# Mutating a minibinder against a bacterial transglutaminase-like protein

The target is a bacterial transglutaminase-like domain-containing protein.

Target sequence: MATGKHRWTKQEEAVFEKLTTPREIQDFLDGVEYSADPIYRCPRSVLRDRKAHCTDGALFAAAALSRLGEPALIIELTAVRDDDHLLAIYRKHGHYGAVAKSNFMSLRFREPVYRSLRELAMSYFPFYYNLDWEMSVRGYSTLLELDKPGDLPWRFEDGAVDAVIDRLVAVRHFRLLTSAMEAGLSRVDKRTYDACMAGANMAGVYVPGGTNG

Starting binder: MSKIEMTPEVVKEMFKILKAVGADEEELRELEAKLAENPEYKDFIYREGLRMFIKLLRNKKWDPNDLAIKIAKAETFEEIKKLAKEYLEKEAKK

Predicted starting complex, target first:
């Protein structure tokens, strides 16, 4: 633990060296098992275990993106009666994109075509629902830059992820919907529901009264 | 929130607060059941409970981000209890 604590091993470096675009980072996460474990994994632990839920995956993606010259940025999407979701954010052409680990195919990668974080967050809204078929996303956060002030070993230590999450919940959040909009929502349609459930690890799916991912 | 030690007493008080502030009953029941079944993961489960309070406050009409931000930044559980009392007193005036 002490030696190499803040440096990648040769084996870890070899994985990152293959991840040269945001899409390749997403493809790596798509091949990692979706984690139902009630723990956080730092990026080192994601590489070791090849398991990740949305928090683990966002931090892994932020670590990989930072090796490509991006700042390490995340936001969260907050939901009711459902899991919250975390996104690693990257920029290209002055627009936002995202890399994300999700049990649902539709809550993952976004090309860098969104002018604002709200625009990016709303791109997930039609595909963000719970097992009661309720459209469940309600808010999004501002950006958290993981390396500022640069005192957390979030790449290498699982315990540092708790502190990252504390900082994330403390940034400004914005509501996506008015109360009237919430009251008038339709349930998600069957075609969308079935398509977005494809390949989901059912042990990791939020059940009303169940586990967050 | 990461600086707060999640002792059994803190956990018990947290569940009392969540119930008093009106956390969703189904979510609260499931969190209680999860803790009973998985005591070895108590720290993770307790953090999820505090996130319930923060999310509840963010859905409130009149002060969603100030109290939620203060709770998220609290360094002691006594601060969280004081903030919860403040919220409950404001709700009682309505």
């Amino acid at each position: 633990m002490a030696t190499g604590k803040h440096r990648w091993t040769k084996q870890e470096e070899a994985v990152f060296e293959k991840l040269t675009t945001p899409r390749e980072i997403q493809d790596f996460l798509d091949g990692v098992e979706y984690s139902a474990d009630p723990i956080y994994r730092c990026p080192r632990s994601v590489l070791r275990d090849r398991k990740a839920h949305c928090t683990d995956g966002a931090l892994f993606a932020a670590a990989a993106l930072s090796r490509l010259g991006e700042p390490a940025l995340i936001i969260e999407l907050t939901a009711v009666r459902d899991d919250d979701h975390l996104l690693a954010i990257y920029r290209k052409h002055g627009h936002y994109g995202a890399v994300a680990k999700s049990n649902f195919m539709s809550l993952r990668f976004r090309e860098p075509v969104y002018r604002s974080l709200r625009e990016l967050a709303m791109s997930y809204f039609p595909f963000y629902y719970n097992l009661d078929w309720e459209m469940s996303v309600r808010g999004y956060s501002t950006l958290l830059e993981l390396d500022k002030p640069g005192d957390l070993p979030w790449r290498f230590e699982d315990g540092a992820v708790d502190a990252v999450i504390d900082r994330l919940v403390a940034v400004r959040h914005f509501r996506l919907l008015t109360s009237a909009m919430e009251a008038g929502l339709s349930r998600v349609d069957k075609r969308t529901y079935d398509a977005c459930m494809a390949g989901a690890n059912m042990a990791g799916v939020y059940v009303p009264g169940g586990t967050n991912g | 929130m990461s600086k707060i030690e999640m002792t059994p007493e803190v956990v018990k008080e947290m569940f009392k607060i969540l119930k008093a502030v009106g956390a969703d009953e189904e979510e609260l029941r499931e969190l209680e059941a999860k803790l009973a079944e998985n005591p070895e993961y108590k720290d993770f489960i307790y953090r999820e409970g505090l996130r319930m309070f923060i999310k509840l406050l963010r859905n409130k009409k009149w002060d969603p981000n100030d109290l939620a931000i203060k709770i998220a930044k609290a360094e002691t559980f006594e601060e969280i209890k004081k903030l919860a009392k403040e919220y409950l007193e404001k709700e009682a005036k309505k």

All structures here were computed rather than measured, so read every effect on binding as a prediction.

## The binder's N-terminus and helices 2 to 4

Round 1 tested S2G/E25T/L28F/N65E, and the predicted result was an improvement in binding. Gly2 gave up serine's hydrogen bonds to target Asp166, and positions 25 and 28 stayed off the interface. Glu65 kept a hydrogen bond to the target's His173 backbone but no longer lay against Arg172. Binder Arg51 gained a salt bridge with target Asp162, which may have helped, though no single mutation could be credited. This variant became the parent.

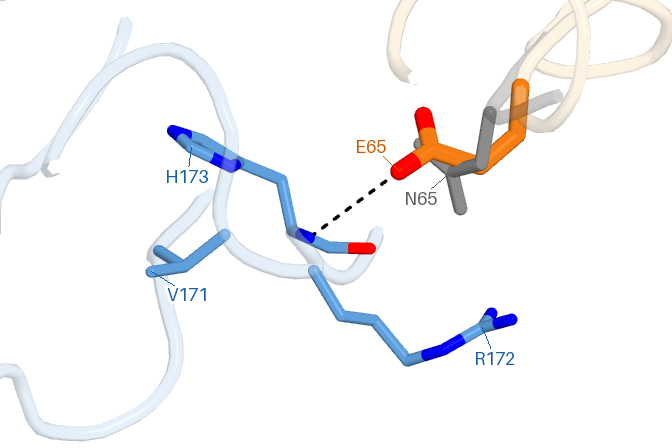
N65E near target Val171, Arg172 and His173, with the old side chain gray, the new one orange and the target's residues blue. Throughout, dashed lines are the polar contacts of just the one model drawn; the text goes by what most predictions agree on, which may be fewer bonds.

In round 2, M1L/E27D/K55V/R58N seemed to diminish predicted affinity sharply. The complex could not be modeled reliably. In the parent, Glu27, Lys55 and Arg58 all hydrogen-bonded to the target's backbone, and Lys55 also paired with target Asp84. Their shorter replacements probably could not make the same links.

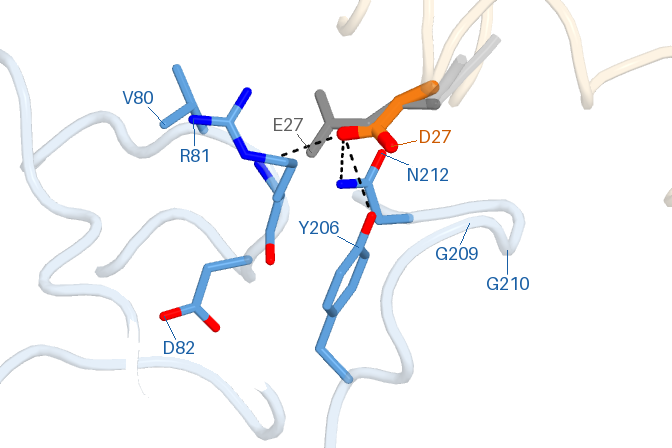
E27D near target Arg81, Asp82 and Tyr206.

Binding-wise, round 3's D24N/E27I/R47Y/D66S variant was predicted to be severely impaired, with no dependable placement on the target. It removed the charges behind Asp24's salt bridge with target Arg81 and Arg47's with target Asp166. Isoleucine also could not supply Glu27's hydrogen bond to the Arg81 backbone. Any of these losses might have contributed.

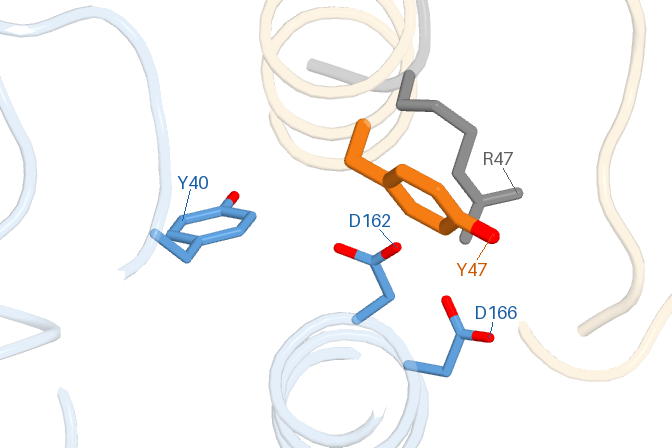
R47Y near target Tyr40, Asp162 and Asp166.

Round 4 introduced D24F/K34V, for which the computed result was a loss of binding. On helix 2, Val34 rested against target Thr211, whereas lysine had only brushed Tyr206. Phe24 lost the salt bridge with target Arg81, and binder Glu27 lost its hydrogen bond to that residue's backbone. A small nonpolar contact apparently could not replace these polar ones.

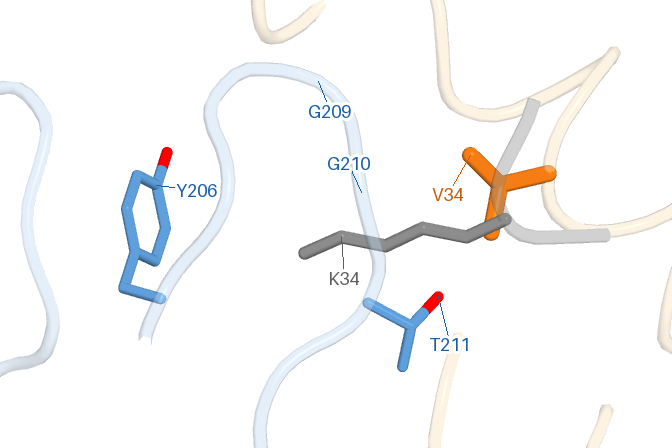
K34V near target Tyr206, Gly209 and Thr211.

## The end of helix 3 and its surroundings

In round 5, R58V alone appeared to cut modeled affinity drastically, leaving the binder's position uncertain. Arg58, on helix 3, had lain against target His173 and hydrogen-bonded to the backbone of Val169 and Val171. Arginine's long arm ends in hydrogen-bond donors well suited to backbone carbonyls, and valine offers neither the reach nor the donors.

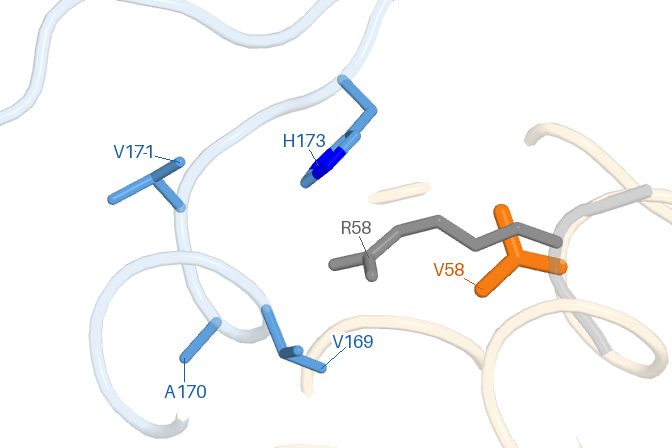
R58V near target Val169, Val171 and His173.

For binding, the N59Q/K61L variant of round 6 was predicted to be improved. Gln59 preserved asparagine's hydrogen bond to the target's Ala79 backbone but lost contact with Val80. In the following loop, Lys61 had grazed target Arg175, and Leu61 made no lasting contact. Removing a positive charge near that arginine may have helped, but the contacts offered no clear explanation. Both mutations were carried forward.

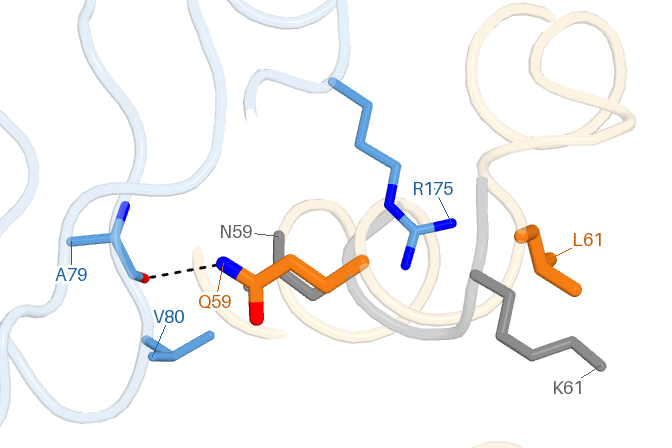
N59Q/K61L near target Ala79, Val80 and Arg175.

When the parent took on E26R/R58Q in round 7, the expected result was weaker binding. Glu26 had no stable partner, while Arg26 brought a positive charge close to target Arg81. Gln58 touched and hydrogen-bonded to target His173 but lost the bond to the Val169 backbone. Repulsion, the lost bond or both may have outweighed a new salt bridge between binder Glu65 and target Arg172.

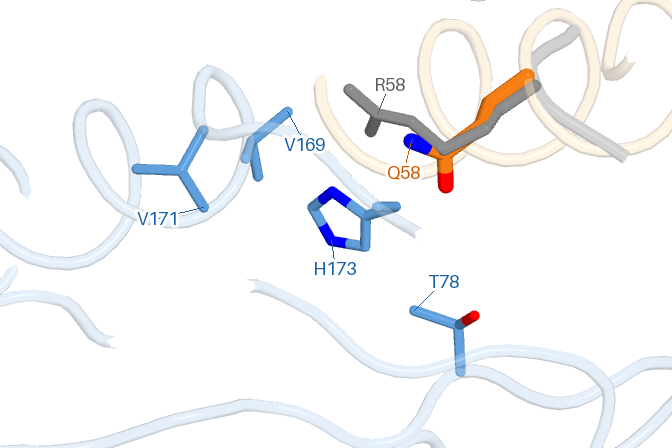
R58Q near target Val169, Val171 and His173.

Round 8's Y41L/R58N/Q59M/W62L seemed to lower predicted affinity greatly. Leu41 still met target Pro38, and Met59 traded its backbone hydrogen bond for packing against target Thr78, Ala79 and Val80. Asn58 only skimmed target Val169. Trp62's broad ring had covered target Gly139, His173, Phe174 and Arg175, whereas leucine reached only Arg175. Binder Glu65 also lost its bond to the His173 backbone, suggesting that this whole patch had loosened.

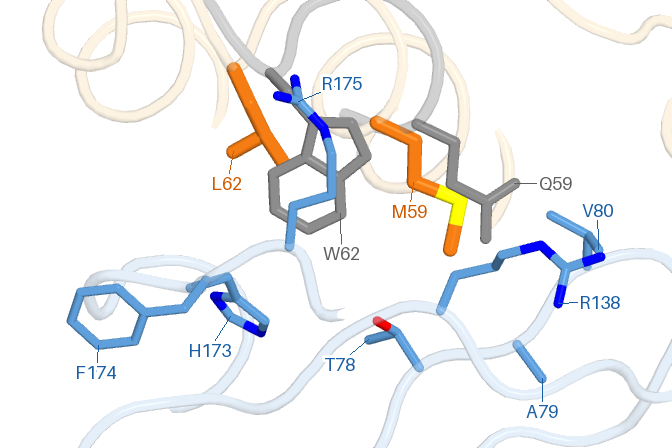
Q59M/W62L near target Ala79, Val80, His173, Phe174 and Arg175.

Round 9's R58I variant was impaired in computed binding. Ile58 scarcely reached target Val169. Binder Lys55 and Glu65 lost their hydrogen bonds to the backbone of target Asp82 and His173, respectively, and binder Ile69 came away from target Arg172. Arg58 thus appeared to support its neighbors' contacts too, although the contacts did not show why isoleucine cost less than valine.

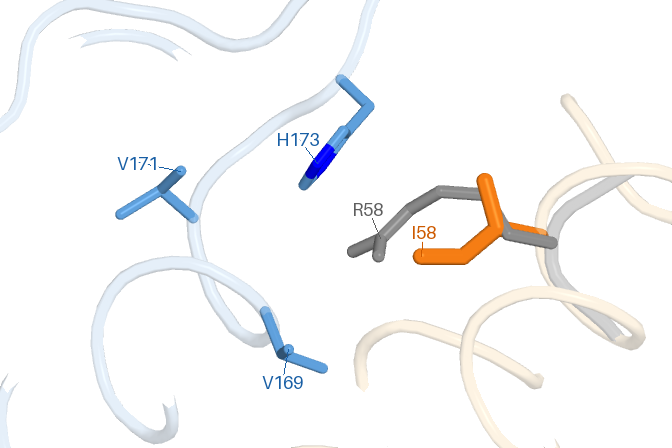
R58I near target Val169, Val171 and His173.

## The target's Tyr40 loop and the binder's periphery

With Y41K/E48K in round 10, the predicted result was a loss of binding. Lys41 still lay against target Pro38, but Lys48 lost glutamate's hydrogen bond to target Tyr40, plausibly because lysine cannot accept a bond from the tyrosine hydroxyl. Farther away, binder Glu27 lost its hold on target Arg81 and Asp82.

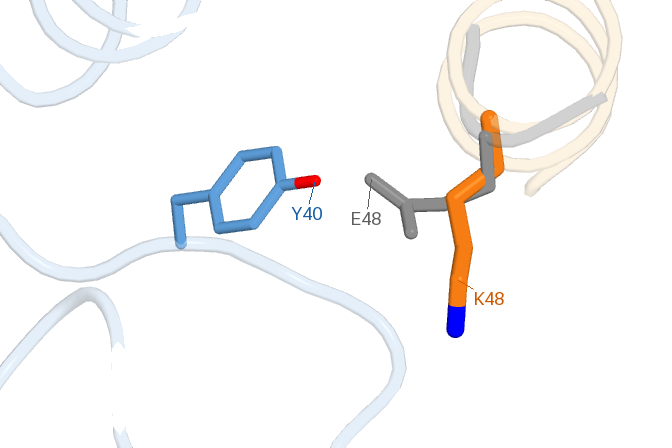
E48K near target Tyr40.

In round 11, P64N seemed to enhance predicted affinity. Neither residue at this loop position made lasting contact with the target. Binder Glu65 and Lys55 gained packing against target His173 and Thr78, respectively, while binder Glu30 left target Gly209 and Lys55 lost its bond to the Asp82 backbone. Replacing rigid proline may have let the loop before helix 4 settle differently. This variant became the parent.

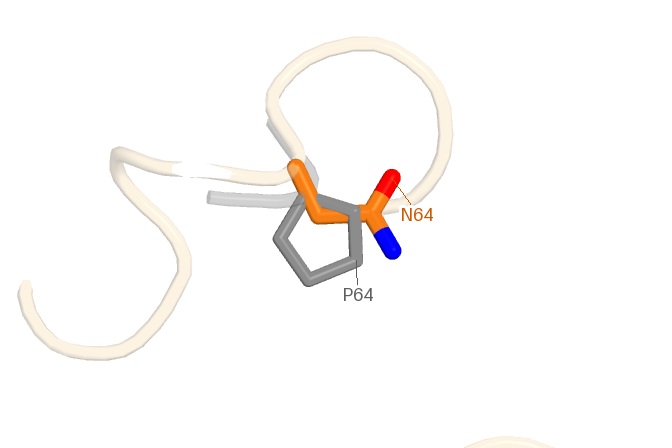
P64N, with no target residue close enough to be drawn.

Binding-wise, the G22K/E32Y variant of round 12 was computed to be essentially unchanged. Neither position engaged the target before or after. Binder Glu30 regained contact with target Gly209, and binder Tyr41 lost contact with target Ile39. The parent was retained.

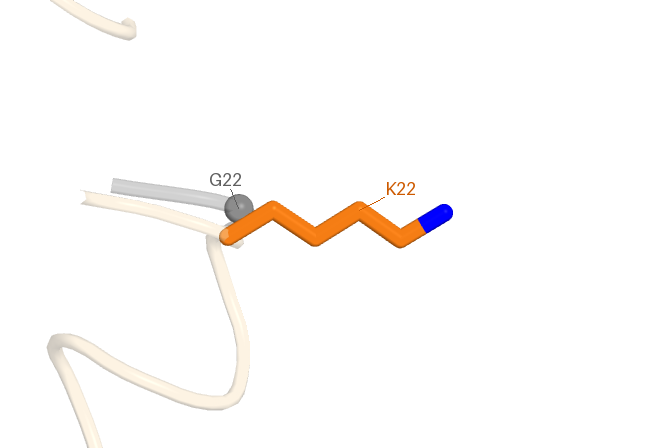
G22K, with no target residue close enough to be drawn.

## The His173 strand and outlying positions

Round 13 applied Y41M/R58N/W62Q/K73S, and the modeled result was a large loss of binding. Met41 held target Pro38 but not Ile39, and Ser73 only grazed target Ala170, where lysine had rested. Asn58 had no stable partner, and Gln62 retained only target Arg175. Binder Glu65 gained a salt bridge with target Arg172 but lost its bond to the His173 backbone. As in round 8, shrinking both 58 and 62 probably undermined this patch.

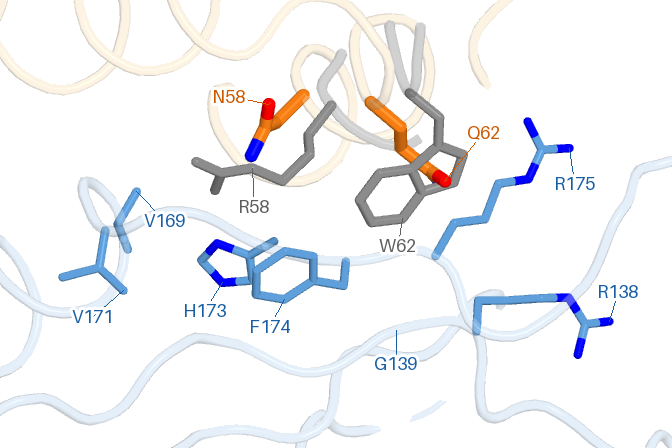
W62Q/R58N near target Val169, Val171, His173, Phe174 and Arg175.

In round 14, K90R seemed to leave predicted affinity intact. This swap on helix 5 conserved the charge, and neither side chain engaged the target. It was not carried forward.

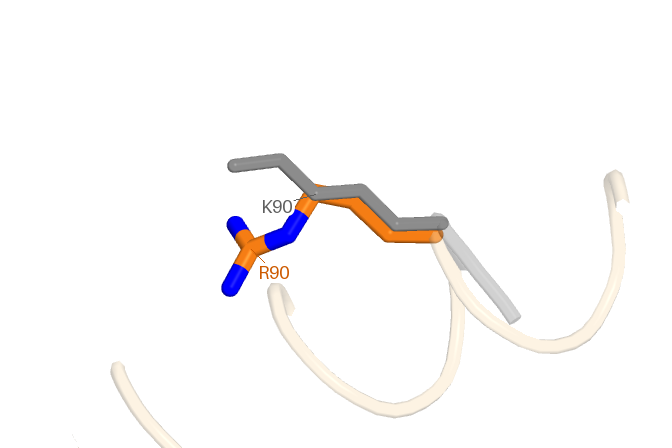
K90R, with no target residue close enough to be drawn.

In binding terms, round 15's M1L/D66E variant was predicted to be about the same. Met1 had leaned on target Asp166, while Leu1 lightly touched Asp166 and Val169, and binder Gly2 gained a backbone hydrogen bond to Asp166. Glu66 preserved aspartate's salt bridge with target Arg172, suggesting that either acid would serve. The parent stayed in place.

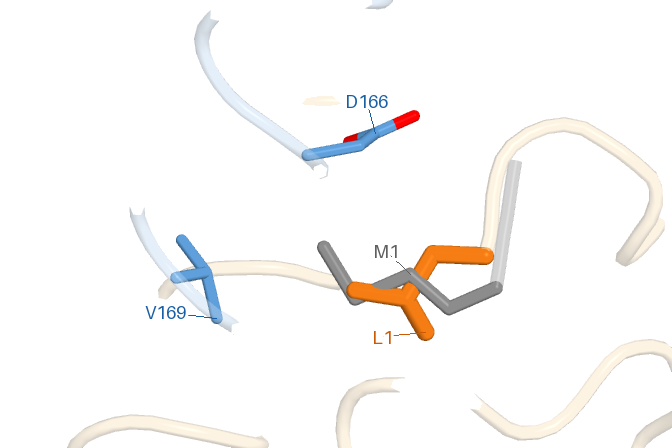
M1L near target Asp166 and Val169.

## The polar contacts of helices 2 and 3

Once the parent took on E27D/R47Y/R51T/R58Y in round 16, the predicted result was a steep loss of binding. No trustworthy arrangement of the complex emerged. Arg47 had been marginal, but Glu27 had hydrogen-bonded to target Tyr206 and the Arg81 and Asp82 backbone. Arg51 had paired with target Asp162 and Asp166, bonded to Tyr40 and lain along Ile165 and Val169. Short, neutral threonine was unlikely to do all that, and Arg58 was gone too, so the causes could not be separated.

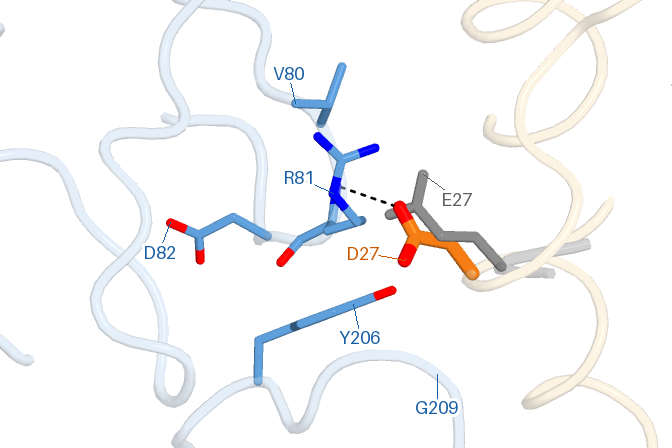
E27D near target Arg81, Asp82 and Tyr206.

In round 17, E30Y/Y41M/K55L/W62D appeared to diminish computed affinity heavily. Tyr30 exchanged hydrogen bonds to target Tyr206 and Gly209 for packing against Gly209 and Gly210, and Met41 lost target Ile39. Leu55 still touched target Thr78 but, lacking an amino group, forfeited the Asp84 salt bridge and Ala79 backbone bond. Asp62 lost tryptophan's entire footprint. A new salt bridge from binder Asp63 to target Arg175 evidently did not compensate.

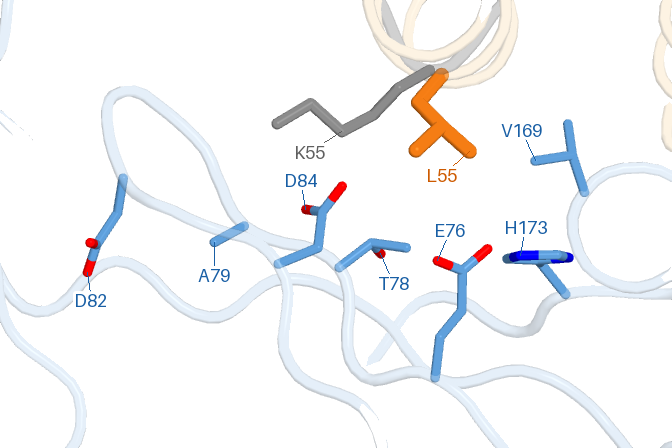
K55L near target Thr78, Ala79 and Asp84.

## What this target wants from a binder

The best design came from round 11 and carried S2G/E25T/L28F/N59Q/K61L/P64N/N65E. It was predicted to bind far better than the starting binder, with a confidently modeled interface.

Final binder: MGKIEMTPEVVKEMFKILKAVGADTEEFRELEAKLAENPEYKDFIYREGLRMFIKLLRQKLWDNEDLAIKIAKAETFEEIKKLAKEYLEKEAKK

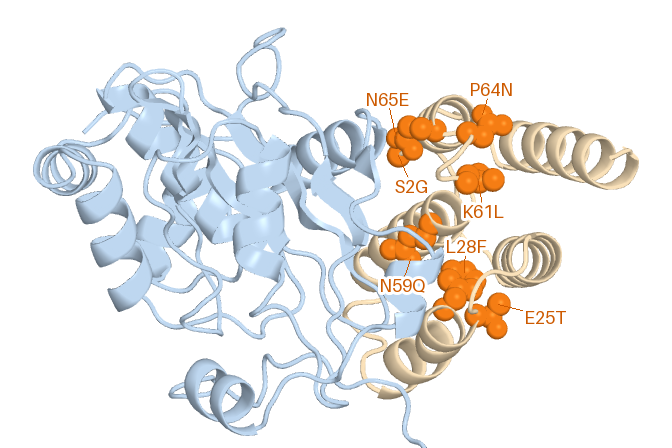
The final complex, with the target pale blue, the binder pale orange and side chains that differ from the start shown as orange spheres.

The predictions favor long, positively charged side chains on helix 3: Arg51 for target Asp162 and Asp166, Lys55 for Asp84 and the Ala79 backbone, and Arg58 for the Val169 and Val171 backbone. The evidence was strongest for Arg58, the only one of these mutated alone.

They also favor aromatic rings, with Trp62 over the target's His173 strand and Tyr41 and Phe44 against its Pro38 loop. Binder Ile54, Ile69 and Ala72 add nonpolar contact along target Val169 to Arg172. Acids suit binder positions 24 and 27 near target Arg81, 30 near Tyr206, 48 near Tyr40 and 66 near Arg172, although these were tested only in combinations.

The predictions argue against shortening or neutralizing the helix 3 anchors, shrinking Trp62, or placing positive charge beside target Arg81. They favor keeping that core and varying its edges, such as the loop between helices 3 and 4, where even a residue that did not touch the target improved modeled binding.